# Antibody variants against 50S ribosomal protein L19

Target, 50S ribosomal protein L19 from Candidatus Roizmanbacteria: MANHIIVKDVDCKIGDTIKISYSFKEGDKFKKQIFQGILLAIKGEGNNRMITVRKLSHDNLGIERIFPVISPFIESVTVVKHGVVRRSKLYFIRKLSESELRDRLT

Starting Fv, with heavy (HC) and light (LC) chains each numbered sequentially: VH: DVQLQQSGAELVRPGASVKLSCKASGYIFRNESMHWVKQTPVHGLEWIGAINAGSGFNAYSQKFKGKATKTADKSSSTAYMELRSLTSEDSAVYYCTILDPLIDALDYWGQGTLVTVSS VL: DIVMTQSPKSMSMSVGERVTLSCKASENVENSLSWYQQKPEQSPKLLIYGASNRFTGVPDRFTGSGSATDFTLTLSSVQAEDLADYYCGQNLYLPWTFGAGTKLELK

Computed backbone of the complex, before any changes:
Amino acid sequence: MANHIIVKDVDCKIGDTIKISYSFKEGDKFKKQIFQGILLAIKGEGNNRMITVRKLSHDNLGIERIFPVISPFIESVTVVKHGVVRRSKLYFIRKLSESELRDRLT
Amino acid sequence: DVQLQQSGAELVRPGASVKLSCKASGYIFRNESMHWVKQTPVHGLEWIGAINAGSGFNAYSQKFKGKATKTADKSSSTAYMELRSLTSEDSAVYYCTILDPLIDALDYWGQGTLVTVSS
Amino acid sequence: DIVMTQSPKSMSMSVGERVTLSCKASENVENSLSWYQQKPEQSPKLLIYGASNRFTGVPDRFTGSGSATDFTLTLSSVQAEDLADYYCGQNLYLPWTFGAGTKLELK
């Protein structure tokens, strides 16, 4: 199982904090959306590859989003911070607050 | 440091086309978006669109669809914008500028290319 | 399109005075607002991003504030080199849009 993936020419590793900039239609306008979080999972093969990114907020609401790696709506991907966690601890990450997660990955 | 060198001023006739260039240095061309902005005294700063050679993202302001075509050449780190069917309303200074994805802002601007459309 | 309205259109100030520039968005743009400085015959220069973050090398006399629809740029003590046009721009909704600018003059 791969622990890294190239997304839009950026090499991303499980445990990294990545920032995804993408656009979507909202009414008659296109809105830029930023989703920043920990890369938790890489699934699928070829053009069906997906990544799961988990954003934490201060109120402990964990939000996960799944992005198709080849989505034309992704404008950019940026590795903000490298963090390495063992695979067995990835599910543990889903239960932490943003502050707790930041402390354990630095 | 990031530097953007734009092509020289253009004096063109109505109905013609012009292709502007913007060469980047100190910039990983496939990781950051290049934006184009038009400036005139009448309309001020107008966003034309963005292109990211790495992601394939290529967006246009509706006003400039059909007028502008943006491309990028990764091997030369150069972005291009072609303006076609020129009219006097296309006379402007055209800037290329880089979106820094970490701060989500246009932090480096080219020197601008003056396009003058005259009959 | 999101309309960015700047005020005043121009102002004359003495060195050392405090200046407050206004930028209002026609719709909520969250904190997706930048301030730019443009001197004569030059390209725009980023001053503030994310409504309140000073870009590298920008003097701390420049302060951005506000959110949603109402934003301000404050110069705590205007210097001679601050003579320029100042623009705000939003980058939440496509197309990105800019204000018409505020011209800052001395005397």

All structures and binding effects here are computed, and would need confirming by experiment.

## HC Ser33Arg, Pro101Met; LC Leu92Gln, Leu94Gly

HC Ser33 hydrogen-bonds to target Glu75, while the HC Pro101 backbone bonds to target Lys19. LC Leu92 and Leu94 pair backbones with target Lys32 and Phe30. Against the starting design, the first incumbent, this variant is predicted to be very harmful. No reliable pose emerges, so the responsible replacement is unknown.

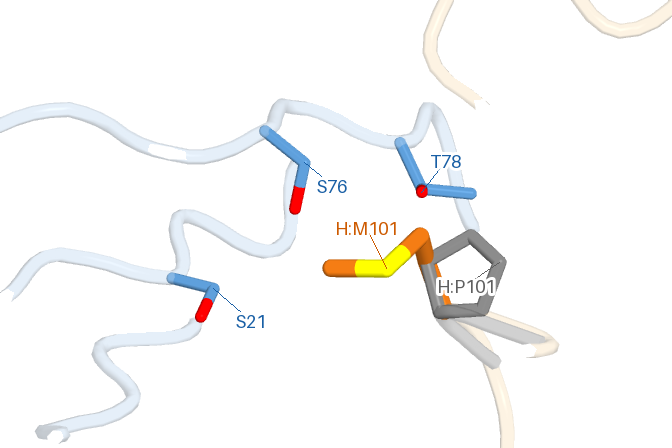
HC Pro101Met near target Ser21, Ser76 and Thr78, with the old side chain gray, the new orange and the target blue. Throughout, dashed lines are the polar contacts of just the one model drawn; the text follows the consensus of the predictions, so the two can differ.

## HC Asp104Gly; LC Leu92Glu

HC Asp104, in CDR-H3, forms a salt bridge with target Lys32, and LC Leu92 rests against target Lys31. The pair is computed to be strongly unfavorable. The binding mode becomes uncertain, perhaps because glycine cannot supply the salt bridge.

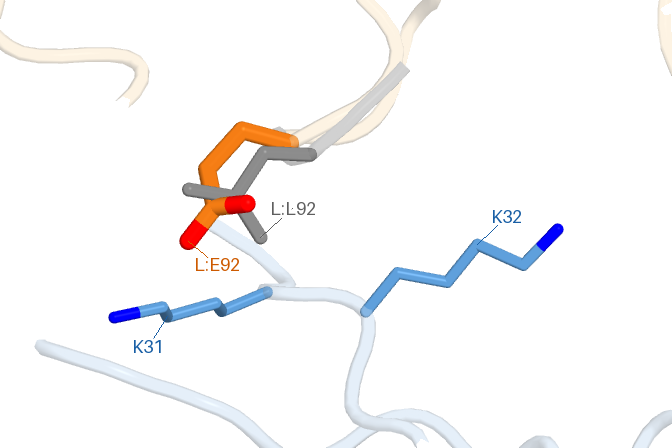
LC Leu92Glu beside target Lys31 and Lys32.

## HC Ser33Leu; LC Leu94Pro

HC Ser33 bonds to target Glu75, and LC Leu94 lies against target Phe30. Replacing both is predicted to be very harmful. The complex cannot be modelled confidently. Leucine lacks a hydroxyl and proline a backbone NH, so either could remove a hydrogen bond.

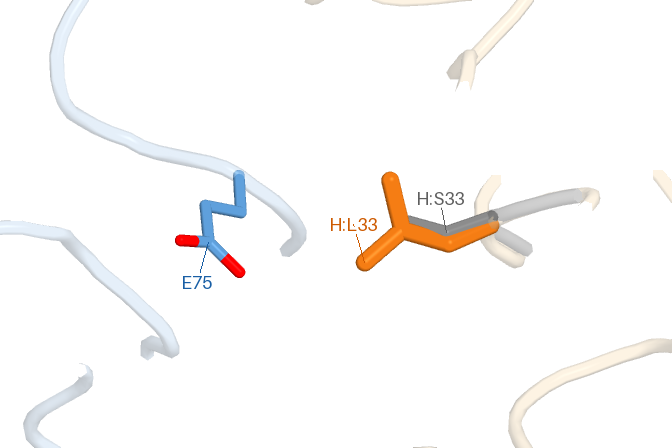
HC Ser33Leu beside target Glu75.

## HC Leu99Tyr; LC Tyr93Thr

HC Leu99 grazes target Lys32 and Glu75. LC Tyr93 bonds to target Glu26 and lies along Lys29 and Lys31. This variant is computed to be unfavorable. Its pose is unresolved; threonine may be too short to cover the lysines, or the new tyrosine may crowd the interface.

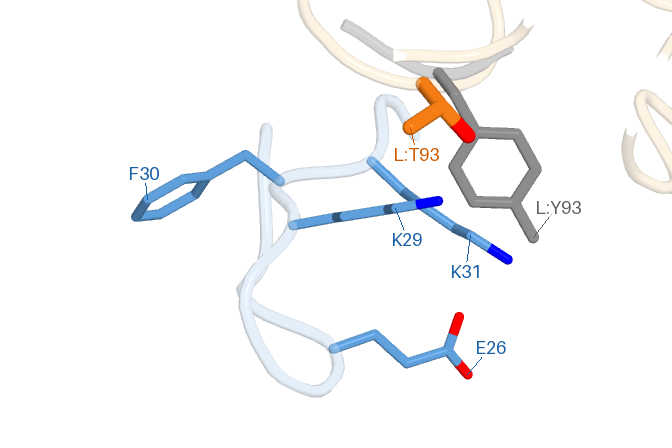
LC Tyr93Thr near target Glu26, Lys29, Phe30 and Lys31.

## HC His35Ala, Ser55Arg, Phe57Tyr; LC Glu30Asp

HC His35, Ser55 and Phe57 surround target Glu75, with Ser55 also bonding to target Lys8. LC Glu30 pairs with target Lys31. The combination is predicted to be highly harmful. No dependable pose results, though arginine near Lys8 could plausibly cause repulsion.

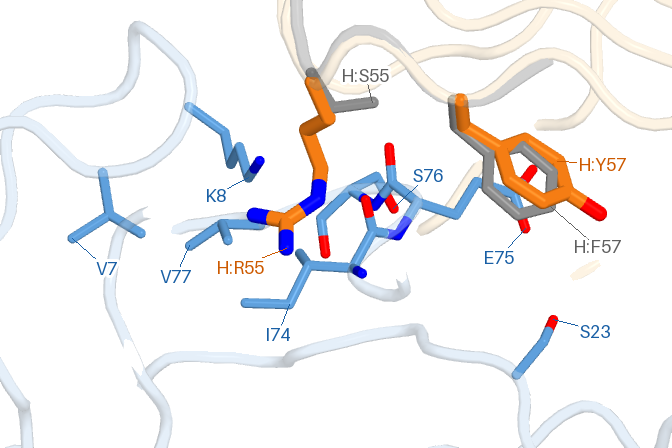
HC Phe57Tyr and Ser55Arg, overlaid on the incumbent's pose, near target Lys8, Ile74 and Glu75.

## HC Phe57Pro; LC Leu92Phe

HC Phe57 leans on target Glu75, and LC Leu92 on target Lys31. The computed effect is strongly unfavorable. The model finds no convincing placement, possibly because proline removes the aromatic surface and constrains CDR-H2.

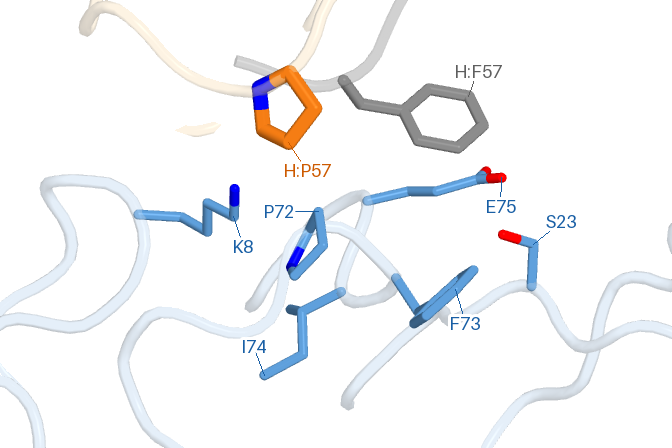
HC Phe57Pro near target Pro72, Phe73, Ile74 and Glu75.

## LC Leu94Ala

In CDR-L3, LC Leu94 meets target Phe30 through both packing and a backbone hydrogen bond. Alanine is predicted to be helpful, and this variant becomes the incumbent. The bond persists while the packing disappears. The backbone therefore seems to be what matters, and a small side chain may let it settle more easily.

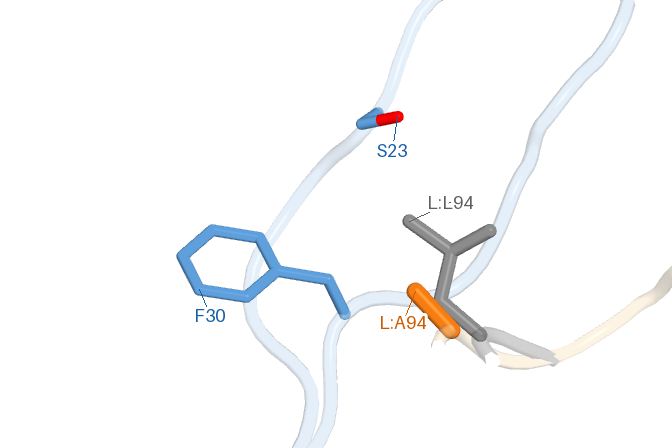
LC Leu94Ala near target Ser23 and Phe30.

## HC Asn52Leu, Gly54His, Phe57Tyr; LC Tyr93Phe

HC Asn52 bonds to the target Glu75 backbone, HC Phe57 covers that residue, and HC Gly54 skims target Lys8 and Asp9. LC Tyr93 bonds to target Glu26. Together the replacements are computed to be very unfavorable. The pose is indeterminate; losing the asparagine amide may contribute.

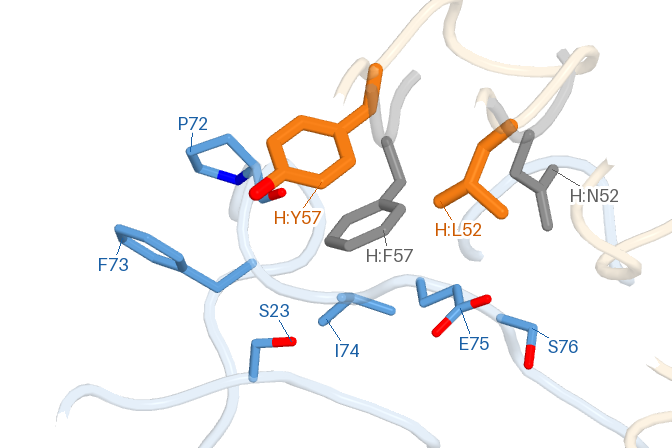
HC Phe57Tyr and Asn52Leu, overlaid on the incumbent's pose, near target Ile74, Glu75 and Ser76.

## HC Asn52Gln, Gly54Met, Ser55Arg; LC Glu27Phe

HC Asn52 and Ser55 bond to the target Glu75 backbone, with HC Gly54 near target Lys8. LC Glu27 forms a salt bridge with target Lys29. The prediction is that this set is severely harmful. No pose is trustworthy. Longer side chains may crowd CDR-H2, and phenylalanine cannot pair with lysine's charge as glutamate does.

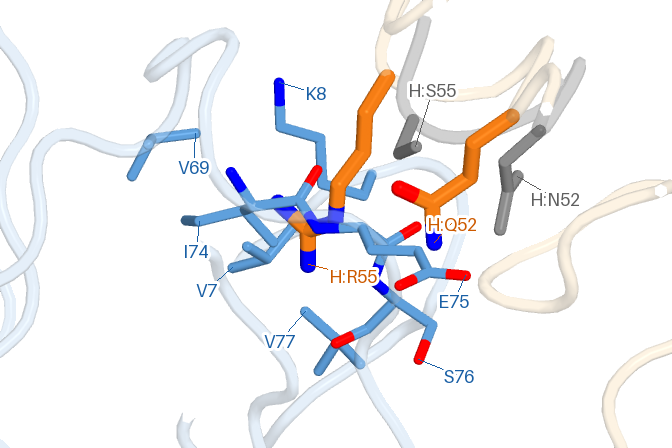
HC Ser55Arg and Asn52Gln, overlaid on the incumbent's pose, near target Lys8, Ile74 and Glu75.

## HC Asn31Leu

HC Asn31, in CDR-H1, only brushes target Asp9, Val10 and Ser76. Leucine is predicted to be harmless but no real gain, so the incumbent stays. It brushes Val10 and Ser76 too, suggesting a tolerant, peripheral position.

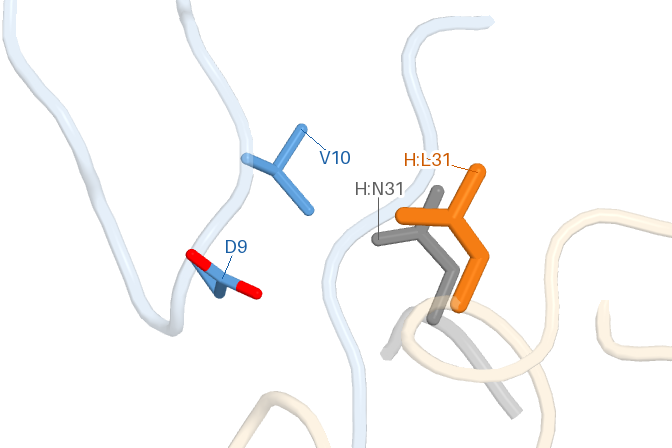
HC Asn31Leu near target Asp9 and Val10.

## HC Ser33Leu, Phe57Trp

Both original residues meet target Glu75, HC Ser33 by a hydrogen bond and HC Phe57 by packing. The variant is computed to be unfavorable. Tryptophan keeps the packing, but leucine makes only glancing contact. A nonpolar side chain probably suits the carboxylate poorly.

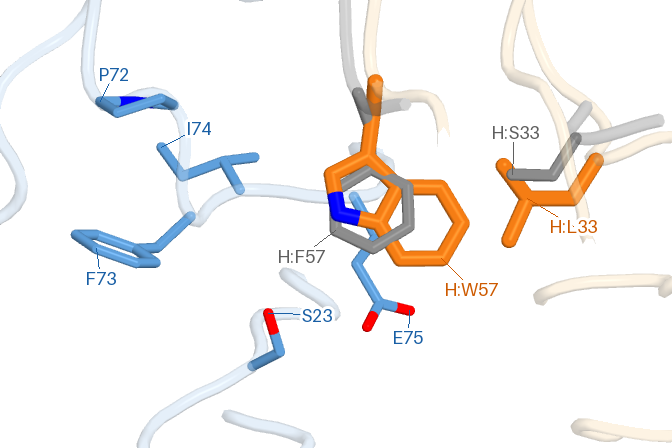
HC Phe57Trp and Ser33Leu near target Phe73, Ile74 and Glu75.

## HC Glu32Arg, Phe57Trp; LC Ser32Ala, Trp96Tyr

HC Glu32 and LC Ser32 have no stable target contact. HC Phe57 rests on target Glu75, and LC Trp96 grazes target Lys32. This combination is computed to be favorable and becomes the incumbent. LC Tyr96 bonds to Lys32 and HC Trp57 keeps the packing, while the other new residues stay out of contact. HC Ser33 loses its bond to Glu75. The tyrosine hydroxyl may explain the gain, but no replacement is isolated.

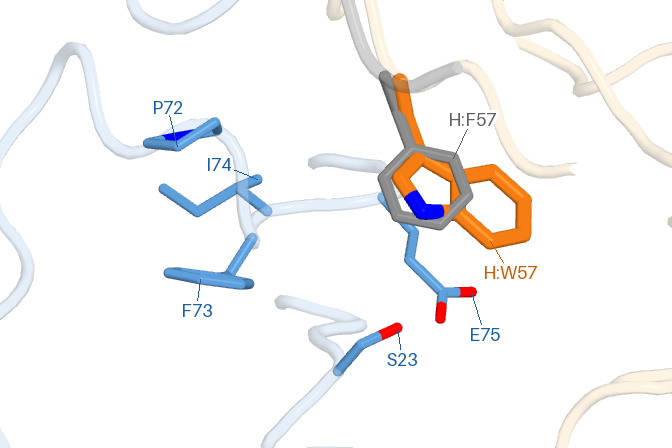
HC Phe57Trp near target Pro72, Phe73, Ile74 and Glu75.

## HC Met34Ile, Asp104Asn; LC Ala94Arg, Tyr96Leu

HC Met34 makes no lasting target contact. HC Asp104 and LC Tyr96 both engage target Lys32, and LC Ala94 bonds to the target Phe30 backbone. These replacements are predicted to be very harmful. The binding mode is undefined, plausibly because Lys32 loses both its acidic and its hydroxyl partner.

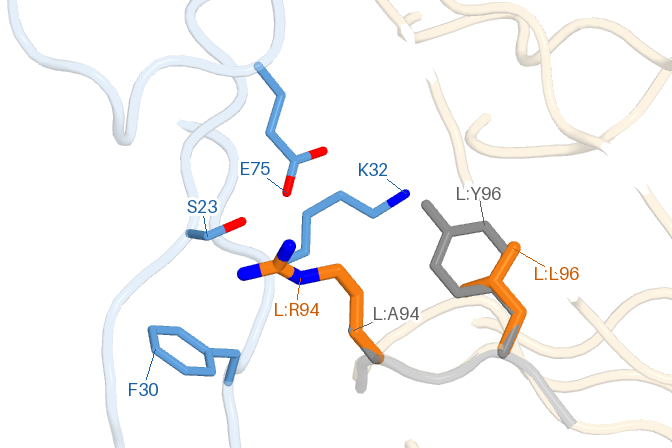
LC Ala94Arg and Tyr96Leu, overlaid on the incumbent's pose, near target Phe30, Lys32 and Glu75.

## LC Tyr93Trp

LC Tyr93 bonds to target Glu26 and lies along Lys29 and Lys31. Tryptophan is computed to be roughly neutral and is not carried forward. It packs against the same residues without the hydrogen bond, suggesting that a broad aromatic face can stand in for it.

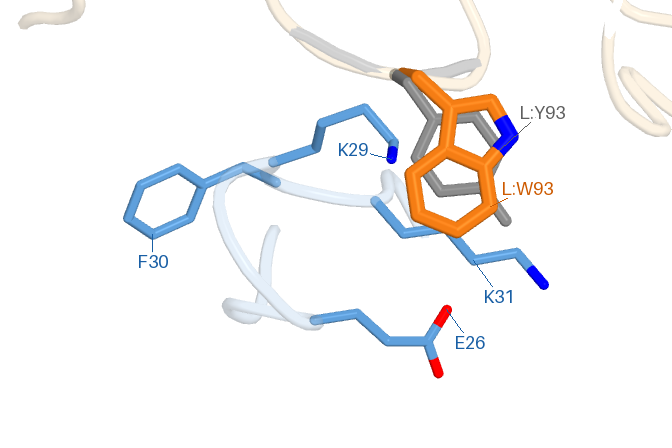
LC Tyr93Trp near target Glu26, Lys29, Phe30 and Lys31.

## HC Arg30Phe, Gly54Asp, Ser55Gly; LC Glu27Ala

HC Arg30 bonds to the target Asp9 backbone, and HC Gly54 skims target Lys8 and Asp9. HC Ser55 bonds to target Lys8 and Glu75, and LC Glu27 pairs with target Lys29. The result is computed to be strongly unfavorable. In a shifted pose, HC Asp54 gains a salt bridge with Lys8 and HC Phe30 still lies against Asp9, but HC Gly55 and LC Ala27 disengage. The new bridge apparently cannot offset the lost polar contacts.

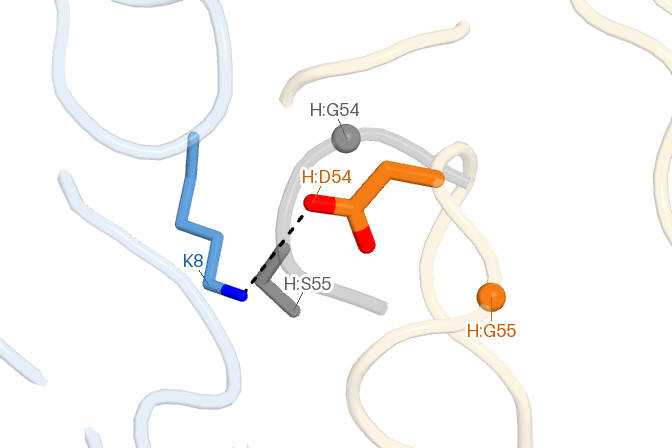
HC Ser55Gly and Gly54Asp near target Lys8, with the old binder overlaid on the new pose.

## HC Asn31Leu, Ser33Thr

In the incumbent, HC Asn31 brushes target Val10 and HC Ser33 has no persistent contact. The pair is predicted to be helpful, giving a new incumbent. HC Thr33 bonds to and packs against target Glu75, while HC Leu31 remains peripheral. Elsewhere, HC Arg30 gains a salt bridge with target Asp9 and HC Trp57 reaches target Ile74, though the bonds from HC Ser55 to target Lys8 and LC Tyr96 to target Lys32 lapse. Since Asn31Leu alone was neutral earlier, threonine, which adds a methyl while keeping the hydroxyl, is the likelier cause.

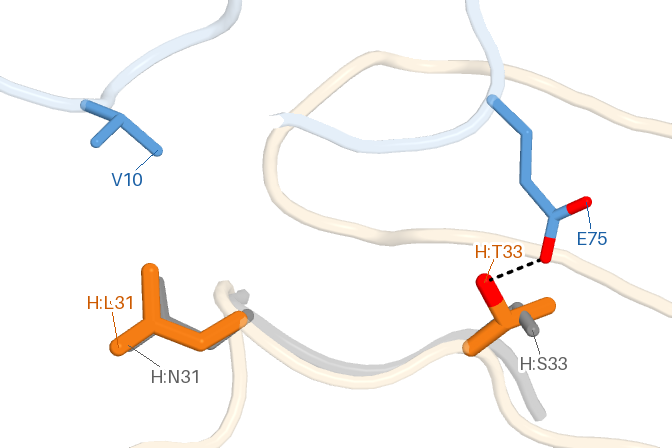
HC Ser33Thr and Asn31Leu near target Val10 and Glu75.

## HC Gly54His, Trp57Glu; LC Glu27Tyr, Tyr96Trp

HC Gly54 skims target Lys8 and Asp9, and HC Trp57 covers target Ile74 and Glu75. LC Glu27 pairs with target Lys29, and LC Tyr96 grazes target Lys32. This variant is predicted to be highly harmful. No credible pose remains; an acid beside Glu75 and the loss of Lys29's partner are both plausible causes.

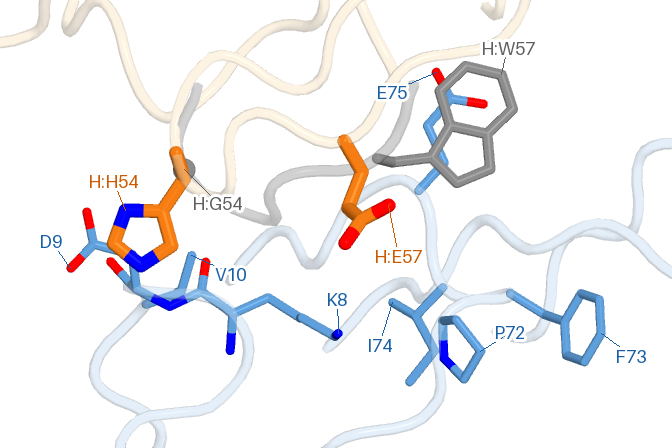
HC Trp57Glu and Gly54His, overlaid on the incumbent's pose, near target Lys8, Asp9, Ile74 and Glu75.

## Final design and target preferences

The best design carries HC Asn31Leu, Glu32Arg, Ser33Thr and Phe57Trp with LC Ser32Ala, Leu94Ala and Trp96Tyr. It is computed to be far more favorable than the start, with a confidently modelled interface.

Final sequence: VH: DVQLQQSGAELVRPGASVKLSCKASGYIFRLRTMHWVKQTPVHGLEWIGAINAGSGWNAYSQKFKGKATKTADKSSSTAYMELRSLTSEDSAVYYCTILDPLIDALDYWGQGTLVTVSS VL: DIVMTQSPKSMSMSVGERVTLSCKASENVENALSWYQQKPEQSPKLLIYGASNRFTGVPDRFTGSGSATDFTLTLSSVQAEDLADYYCGQNLYAPYTFGAGTKLELK

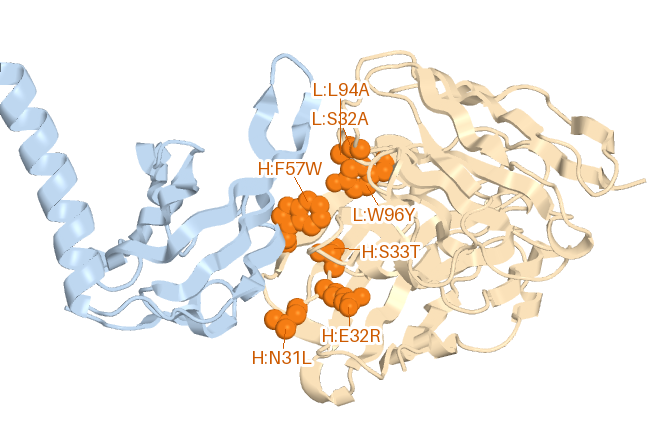
The final complex, with the target pale blue, the binder pale orange and side chains that differ from the start as orange spheres.

The predictions favor acids at LC 27, LC 30 and HC 104, facing target Lys29, Lys31 and Lys32, and basic HC Arg30 and Lys74 facing target Asp9. Along the same lysine-rich strand, they favor backbone pairing through LC Leu92 and a small Ala94, with tyrosine or tryptophan between them.

Around target Glu75, they favor threonine at HC 33, compact polar Asn52 and Ser55, and tryptophan at HC 57. HC Pro101 and Leu102 retain backbone bonds to target Lys19 and packing against Thr78.

Changes to avoid include removing those acids, leucine or arginine at HC 33, enlarging HC 52, 54 or 55, a nonaromatic HC 57, and glycine, proline or arginine at LC 94. Each was tested only alongside other replacements, so its individual cost remains uncertain.